The target is bacterial uL30, a protein of the large ribosomal subunit.

Target sequence: MAGKLKITQVRSVIGRQKKQKLTIQALGIRRLHHTVVHNDTPQIRGMINKVRHLVEVEEINKGEIKKEK

Its site combines a helical surface with a neighbouring stretch of strand, and the binder is a nanobody of 122 residues.

Starting sequence: EVQLVESGGGVVQPGGSLRLSCAASGFTFGKYIMYWYRQAAGIERELIASIILLGFTYYVDSVKGRFTISRDNSENTMYLQMNSLRAEDTGLYYCASDPVGAGSVDEVRTYWGQGTLVTVSS

Co-folded model of the target and the binder:
Amino acid sequence: MAGKLKITQVRSVIGRQKKQKLTIQALGIRRLHHTVVHNDTPQIRGMINKVRHLVEVEEINKGEIKKEK
Amino acid sequence: EVQLVESGGGVVQPGGSLRLSCAASGFTFGKYIMYWYRQAAGIERELIASIILLGFTYYVDSVKGRFTISRDNSENTMYLQMNSLRAEDTGLYYCASDPVGAGSVDEVRTYWGQGTLVTVSS
Repeated sequence: MAGKLKITQVRSVIGRQKKQKLTIQALGIRRLHHTVVHNDTPQIRGMINKVRHLVEVEEINKGEIKKEK
Repeated sequence: EVQLVESGGGVVQPGGSLRLSCAASGFTFGKYIMYWYRQAAGIERELIASIILLGFTYYVDSVKGRFTISRDNSENTMYLQMNSLRAEDTGLYYCASDPVGAGSVDEVRTYWGQGTLVTVSS
């Protein structure tokens, strides 16, 4: 089904542009070295692009969701 | 328990406008990504717009400039303002949500509403 993205902040937001700080906050990353997971969507990818120099991203292609019965 | 309830669907003439609402309960609204999807008969459900906290938005090209997604955190409600409606916008419109900042793959679960029907016809 839809893939997932693991996003880790690896560089500080201190001294960065306000838009970059707000993007990190909107992704739900709470501190340097915090890792979050999101569905792979155009919105999330667009946000990552704004901060790609501050984060590392791992694509999880086998993030299948088991059917609920 | 997360619940999403859509409303505002109906029949409208081409060129008309509708405003859809998605009332959310069971979660802190700012901790979720909210989506609008639509599904026309015989077609897979497609993402058309989404919004995350701090005003970050996305629109698929076919609705850019005509549809506006917004949210009211005090009422825990998301909206889709649809202007300049066309026959091809006809379909079942779904609200959906994902958690923001989940710590693991297993925590990323999408919640869906029941859908509200929009029909654009003369």

Numbering is sequential along each chain and follows no antibody scheme. The binder's CDR2 loop faces the target's helices, around L22, A26, Q43 and M47, while CDR3 reaches target strand residues K4, V37 and N39. Nothing here has been assayed: structures and effects on binding are all predicted by a model.

The first step replaces F with K at position 56. Bearing this replacement, the binder is predicted to bind less strongly than the starting design, which remains the incumbent, or best design so far. Binder F56 rests against target L22, T23, A26 and M47, with a backbone hydrogen bond to Q43. The lysine variant cannot be placed reliably, but a charged amine plausibly suits this largely nonpolar patch less well than a ring.

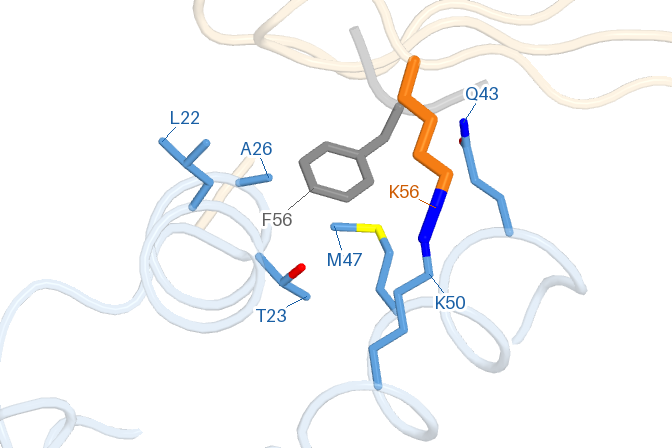
F to K at position 56 near target L22, T23, A26 and M47, with the old side chain gray, the new one orange and target residues blue. Here and below, any dashes link polar atoms that lie close in one sampled model; the text counts only contacts that most of the models share.

When introduced into the binder, D to E at position 98 has little predicted effect on binding, and the incumbent stays. Both acids form a hydrogen bond with target N39. The longer glutamate also leans against that residue, to no evident advantage.

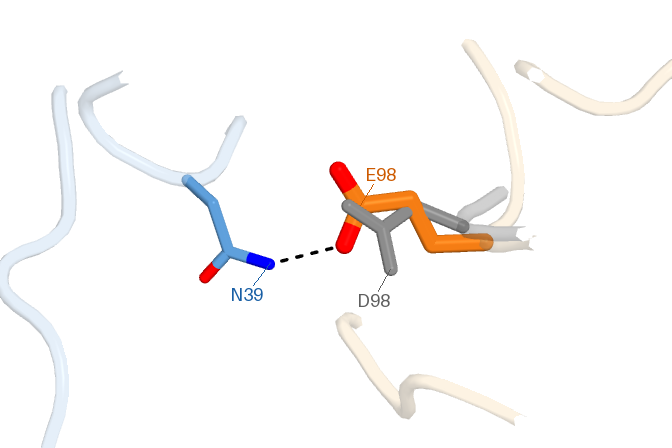
D to E at position 98, beside target N39.

Carrying I to R at position 52, L to V at 54 and G to N at 101, the binder is expected to bind far worse than the incumbent. Originally, binder I52 meets target M47, and binder L54 covers target L22, Q25 and A26. No dependable arrangement emerges for the variant. A charge beside methionine and a shorter side chain at 54 could each weaken nonpolar packing, though the three effects cannot be separated.

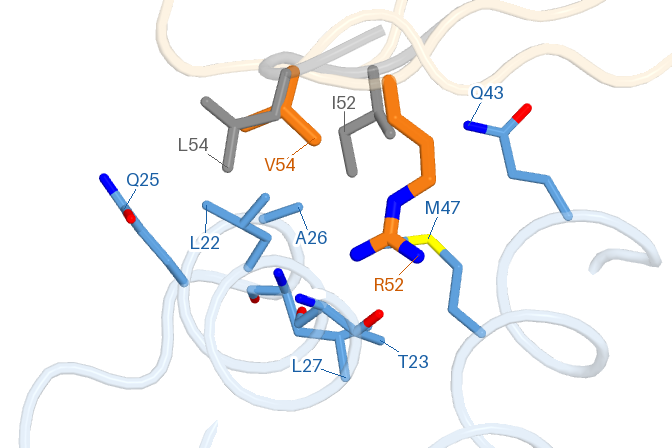
I to R at position 52 and L to V at 54, overlaid on the earlier pose near target L22, Q25, A26 and M47.

For modelled binding, combining Y to K at position 35, L to S at 54 and Y to P at 58 is very harmful. The variant's placement is uncertain. It gives up both the leucine facing the target helix and the tyrosine lying against target P42 and Q43, so lost packing surface is a reasonable inference.

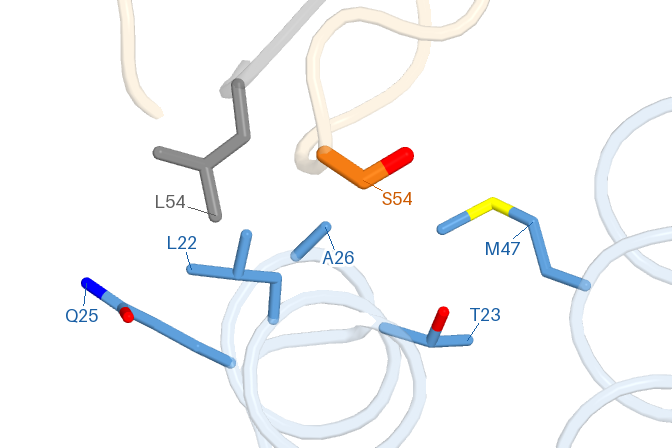
L to S at position 54, overlaid on the earlier pose near target L22, Q25 and A26.

The binder bearing I to L at position 51, V to S at 100 and S to N at 104 is predicted to engage the target far less tightly than the incumbent does. The original residues only graze the target, at Q43, around L27 and at V37 respectively. Such light contacts do not explain the loss, and the new ones are unresolved.

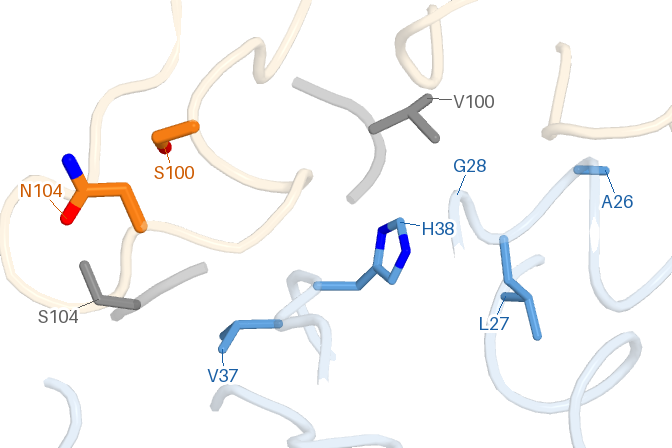
V to S at position 100 and S to N at 104, overlaid on the earlier pose near target L27, V37 and H38.

Together, Y to M at position 35, I to P at 52 and T to S at 57 make predicted binding far worse, leaving no trustworthy picture of the complex. Of the original residues, only I52 makes substantial contact, with target M47. Proline might disturb both that contact and the CDR2 backbone, but its share is not isolated.

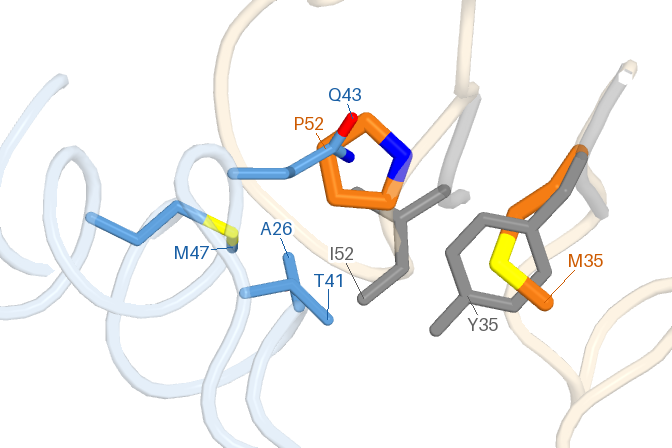
I to P at position 52 and Y to M at 35, overlaid on the earlier pose near target T41, Q43 and M47.

Bearing G to W at position 101 alone, the binder is computed to bind much less strongly. The glycine skims target L27, G28, V36 and H38, whereas the tryptophan variant finds no convincing fit. There may be too little room for an indole, or the loop may need a backbone shape that glycine adopts easily.

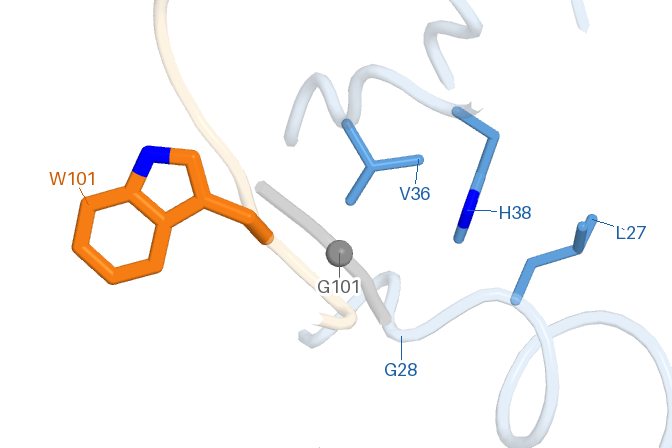
G to W at position 101, among target L27, G28, V36 and H38.

When introduced together, T to N at position 57, D to R at 98 and R to A at 109 severely impair predicted binding. Binder D98 is hydrogen-bonded to target N39, while binder T57 makes only faint contact and R109 none that lasts. A long, positive side chain at 98 might upset that polar pairing, but with three replacements and no reliable structure the cause stays open.

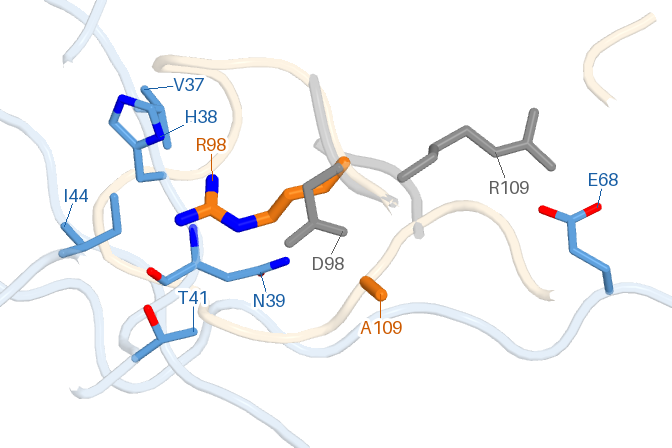
D to R at position 98 and R to A at 109, overlaid on the earlier pose near target V37, H38 and N39.

Carrying L to F at position 54, the binder is predicted to bind better than the incumbent, and takes its place. Phenylalanine lies against the same target residues as leucine: L22, Q25 and A26. With the partners unchanged, the gain probably comes from a broad, flat ring covering this helical surface more fully.

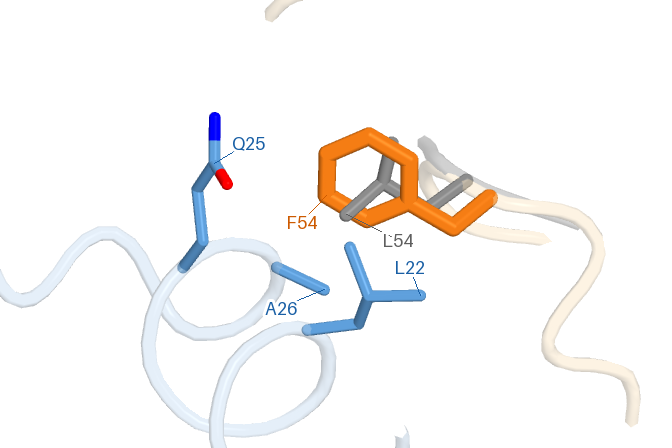
L to F at position 54, against target L22, Q25 and A26.

For computed binding, the set of I to T at position 52, P to A at 99 and G to S at 103 is harmful and is dropped. Threonine still meets target M47, and both it and binder S50 now press against target Q43. However, binder L53 leaves target A26, and position 99 loses its light touch on target H38. The added contacts apparently fail to repay those losses.

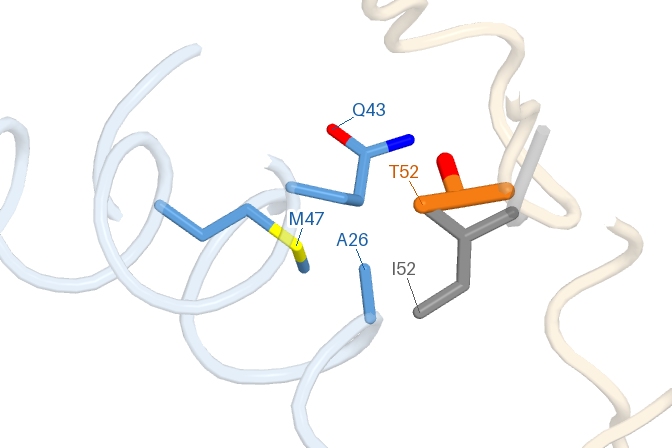
I to T at position 52, near target A26, Q43 and M47.

The binder bearing T to D at position 110 is expected to engage the target much less tightly than the incumbent does. Either residue forms a hydrogen bond with target N39, so the contacts alone give no explanation. Binder D98 also pairs with that asparagine, however, and a second carboxylate nearby could bring repulsion.

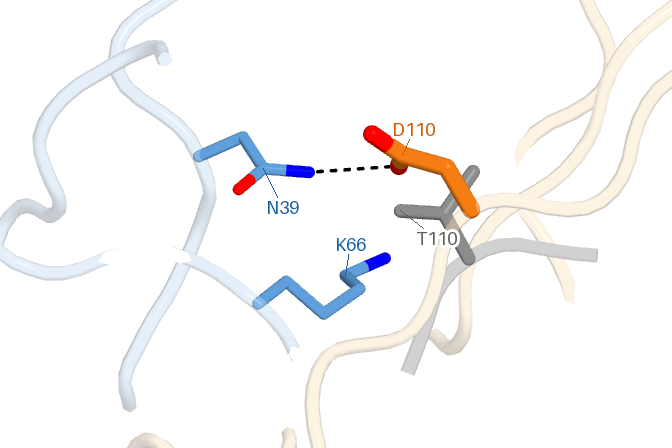
T to D at position 110, with target N39 and K66.

In the next step, A to G at position 102, S to D at 104 and V to P at 108 make predicted binding far worse. The backbone hydrogen bond from position 102 to target V37 survives, but position 104 loses its faint contact there. Where binder V108 rests on target K4 and V37, proline only grazes K4, and binder V105 also lets go of that lysine. The loop appears to lose much of its seating on the strands.

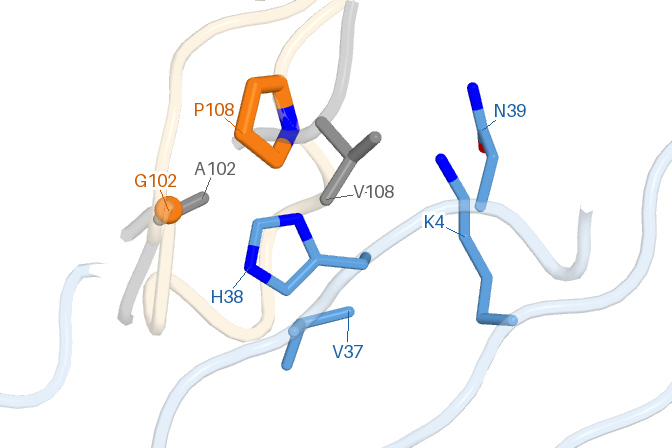
A to G at position 102 and V to P at 108, near target K4, V37, H38 and N39.

Bearing K to R at position 31, D to S at 98 and T to D at 110, the binder is predicted to bind more strongly, and becomes the incumbent. Position 31 has no lasting target contact before or after. Binder S98 only brushes target N39, while binder D110 holds a hydrogen bond to it. The aspartate that is costly alone is thus acceptable in this company. Removing the acid at 98 plausibly relieves repulsion, although a contribution from binder R31 cannot be excluded.

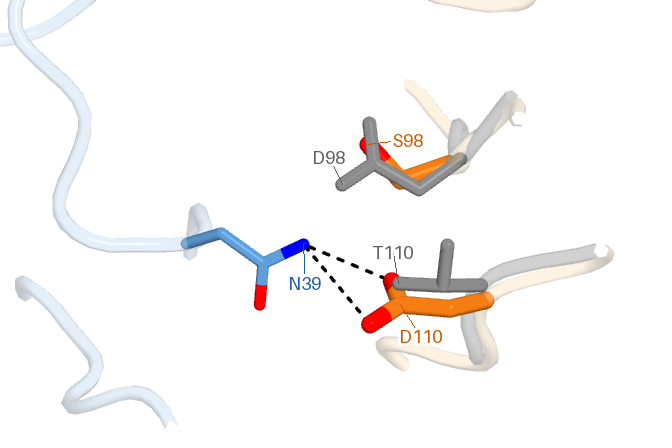
T to D at position 110 and D to S at 98, beside target N39.

When introduced together, F to M at position 54, P to I at 99 and S to D at 104 greatly impair modelled binding, and the variant has no settled position on the target. A flexible methionine may cover target L22, Q25 and A26 less well than the ring, and losing proline may loosen CDR3. Neither effect is isolated.

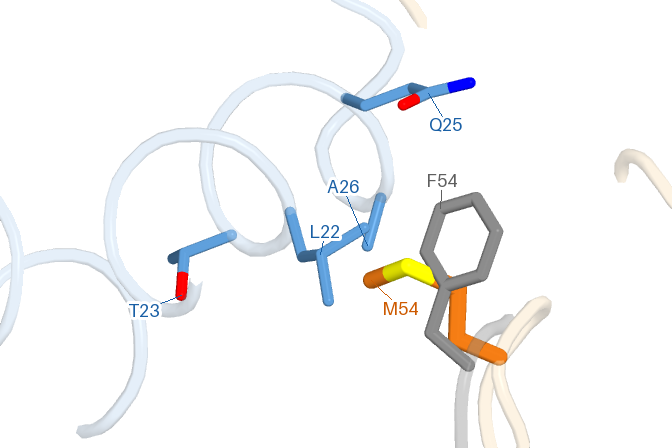
F to M at position 54, overlaid on the earlier pose near target L22, T23, Q25 and A26.

Carrying T to D at position 28, Y to H at 32 and S to D at 104, the binder is expected to bind better than the incumbent, and succeeds it. Neither CDR1 position holds a contact before or after, position 104 still skims target V37, and binder V105 leaves target K4. These contacts do not account for the gain. Added negative charge might complement a target rich in lysine and arginine.

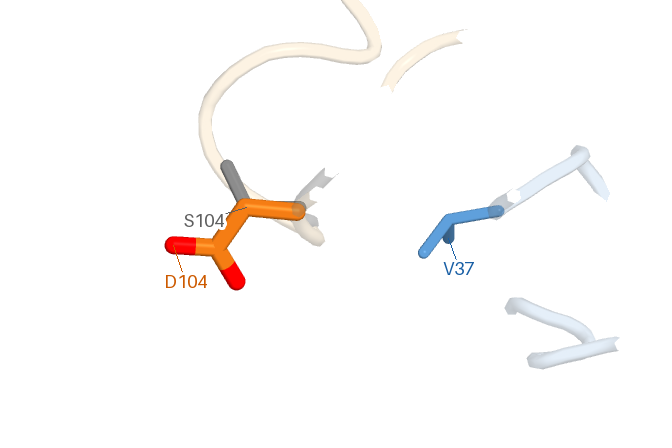
S to D at position 104, beside target V37.

For predicted binding, combining T to S at position 57, Y to A at 58 and S to H at 98 is very harmful. Histidine gains a hydrogen bond to the backbone of target V37 and leans on H38, while binder D110 forms a salt bridge with target K4. Yet alanine keeps only Q43 of the tyrosine's two target partners, and binder I52, F54 and F56 lose their packing against target Q43, L22 and T23 respectively. The new polar contacts seem unable to offset a loosened CDR2.

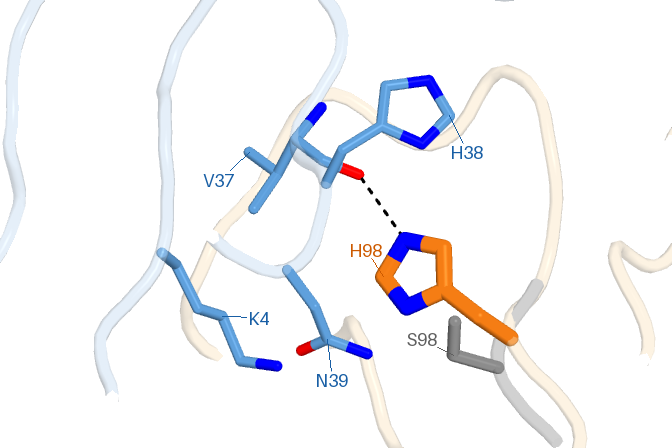
S to H at position 98, near target K4, V37, H38 and N39.

The best design overall is the remaining incumbent, which differs from the start in having D28, R31, H32, F54, S98, D104 and D110. It is predicted to bind far better than the starting design, with moderate confidence in the modelled interface.

Final sequence: EVQLVESGGGVVQPGGSLRLSCAASGFDFGRHIMYWYRQAAGIERELIASIILFGFTYYVDSVKGRFTISRDNSENTMYLQMNSLRAEDTGLYYCASSPVGAGDVDEVRDYWGQGTLVTVSS

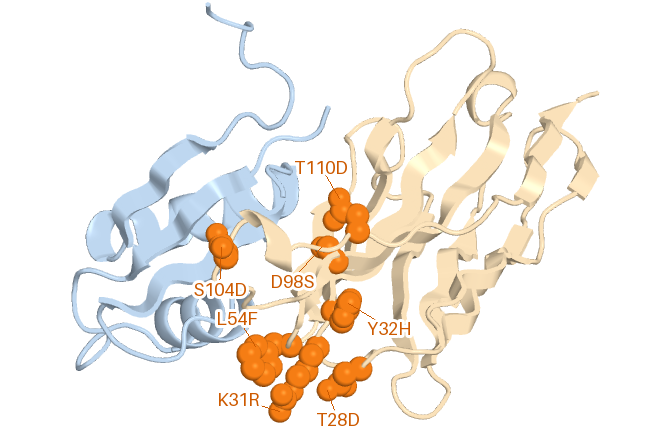
The whole final complex, with the target pale blue, the binder pale orange and side chains that differ from the start as orange spheres.

Against this target, the predictions favor a CDR2 with broad nonpolar surfaces: phenylalanines at 54 and 56 over the target helix around L22 and A26, isoleucine at 52 against target M47, leucine at 53 against target A26, and tyrosine at 58 against target P42 and Q43. Binder S50 adds a hydrogen bond to target Q43. The evidence is most direct at 54 and 56, where single replacements isolate the effect.

In CDR3, they favor glycine at 101, a backbone hydrogen bond from 102 to target V37, and valine at 108 against target K4 and V37. Near target N39, they accept an acid at 98 or at 110, but disfavor the two together. They also weigh against lysine at 56, bulk at 101, and combinations that shrink the CDR2 packing residues or put proline at contact positions, even where new polar contacts appear elsewhere.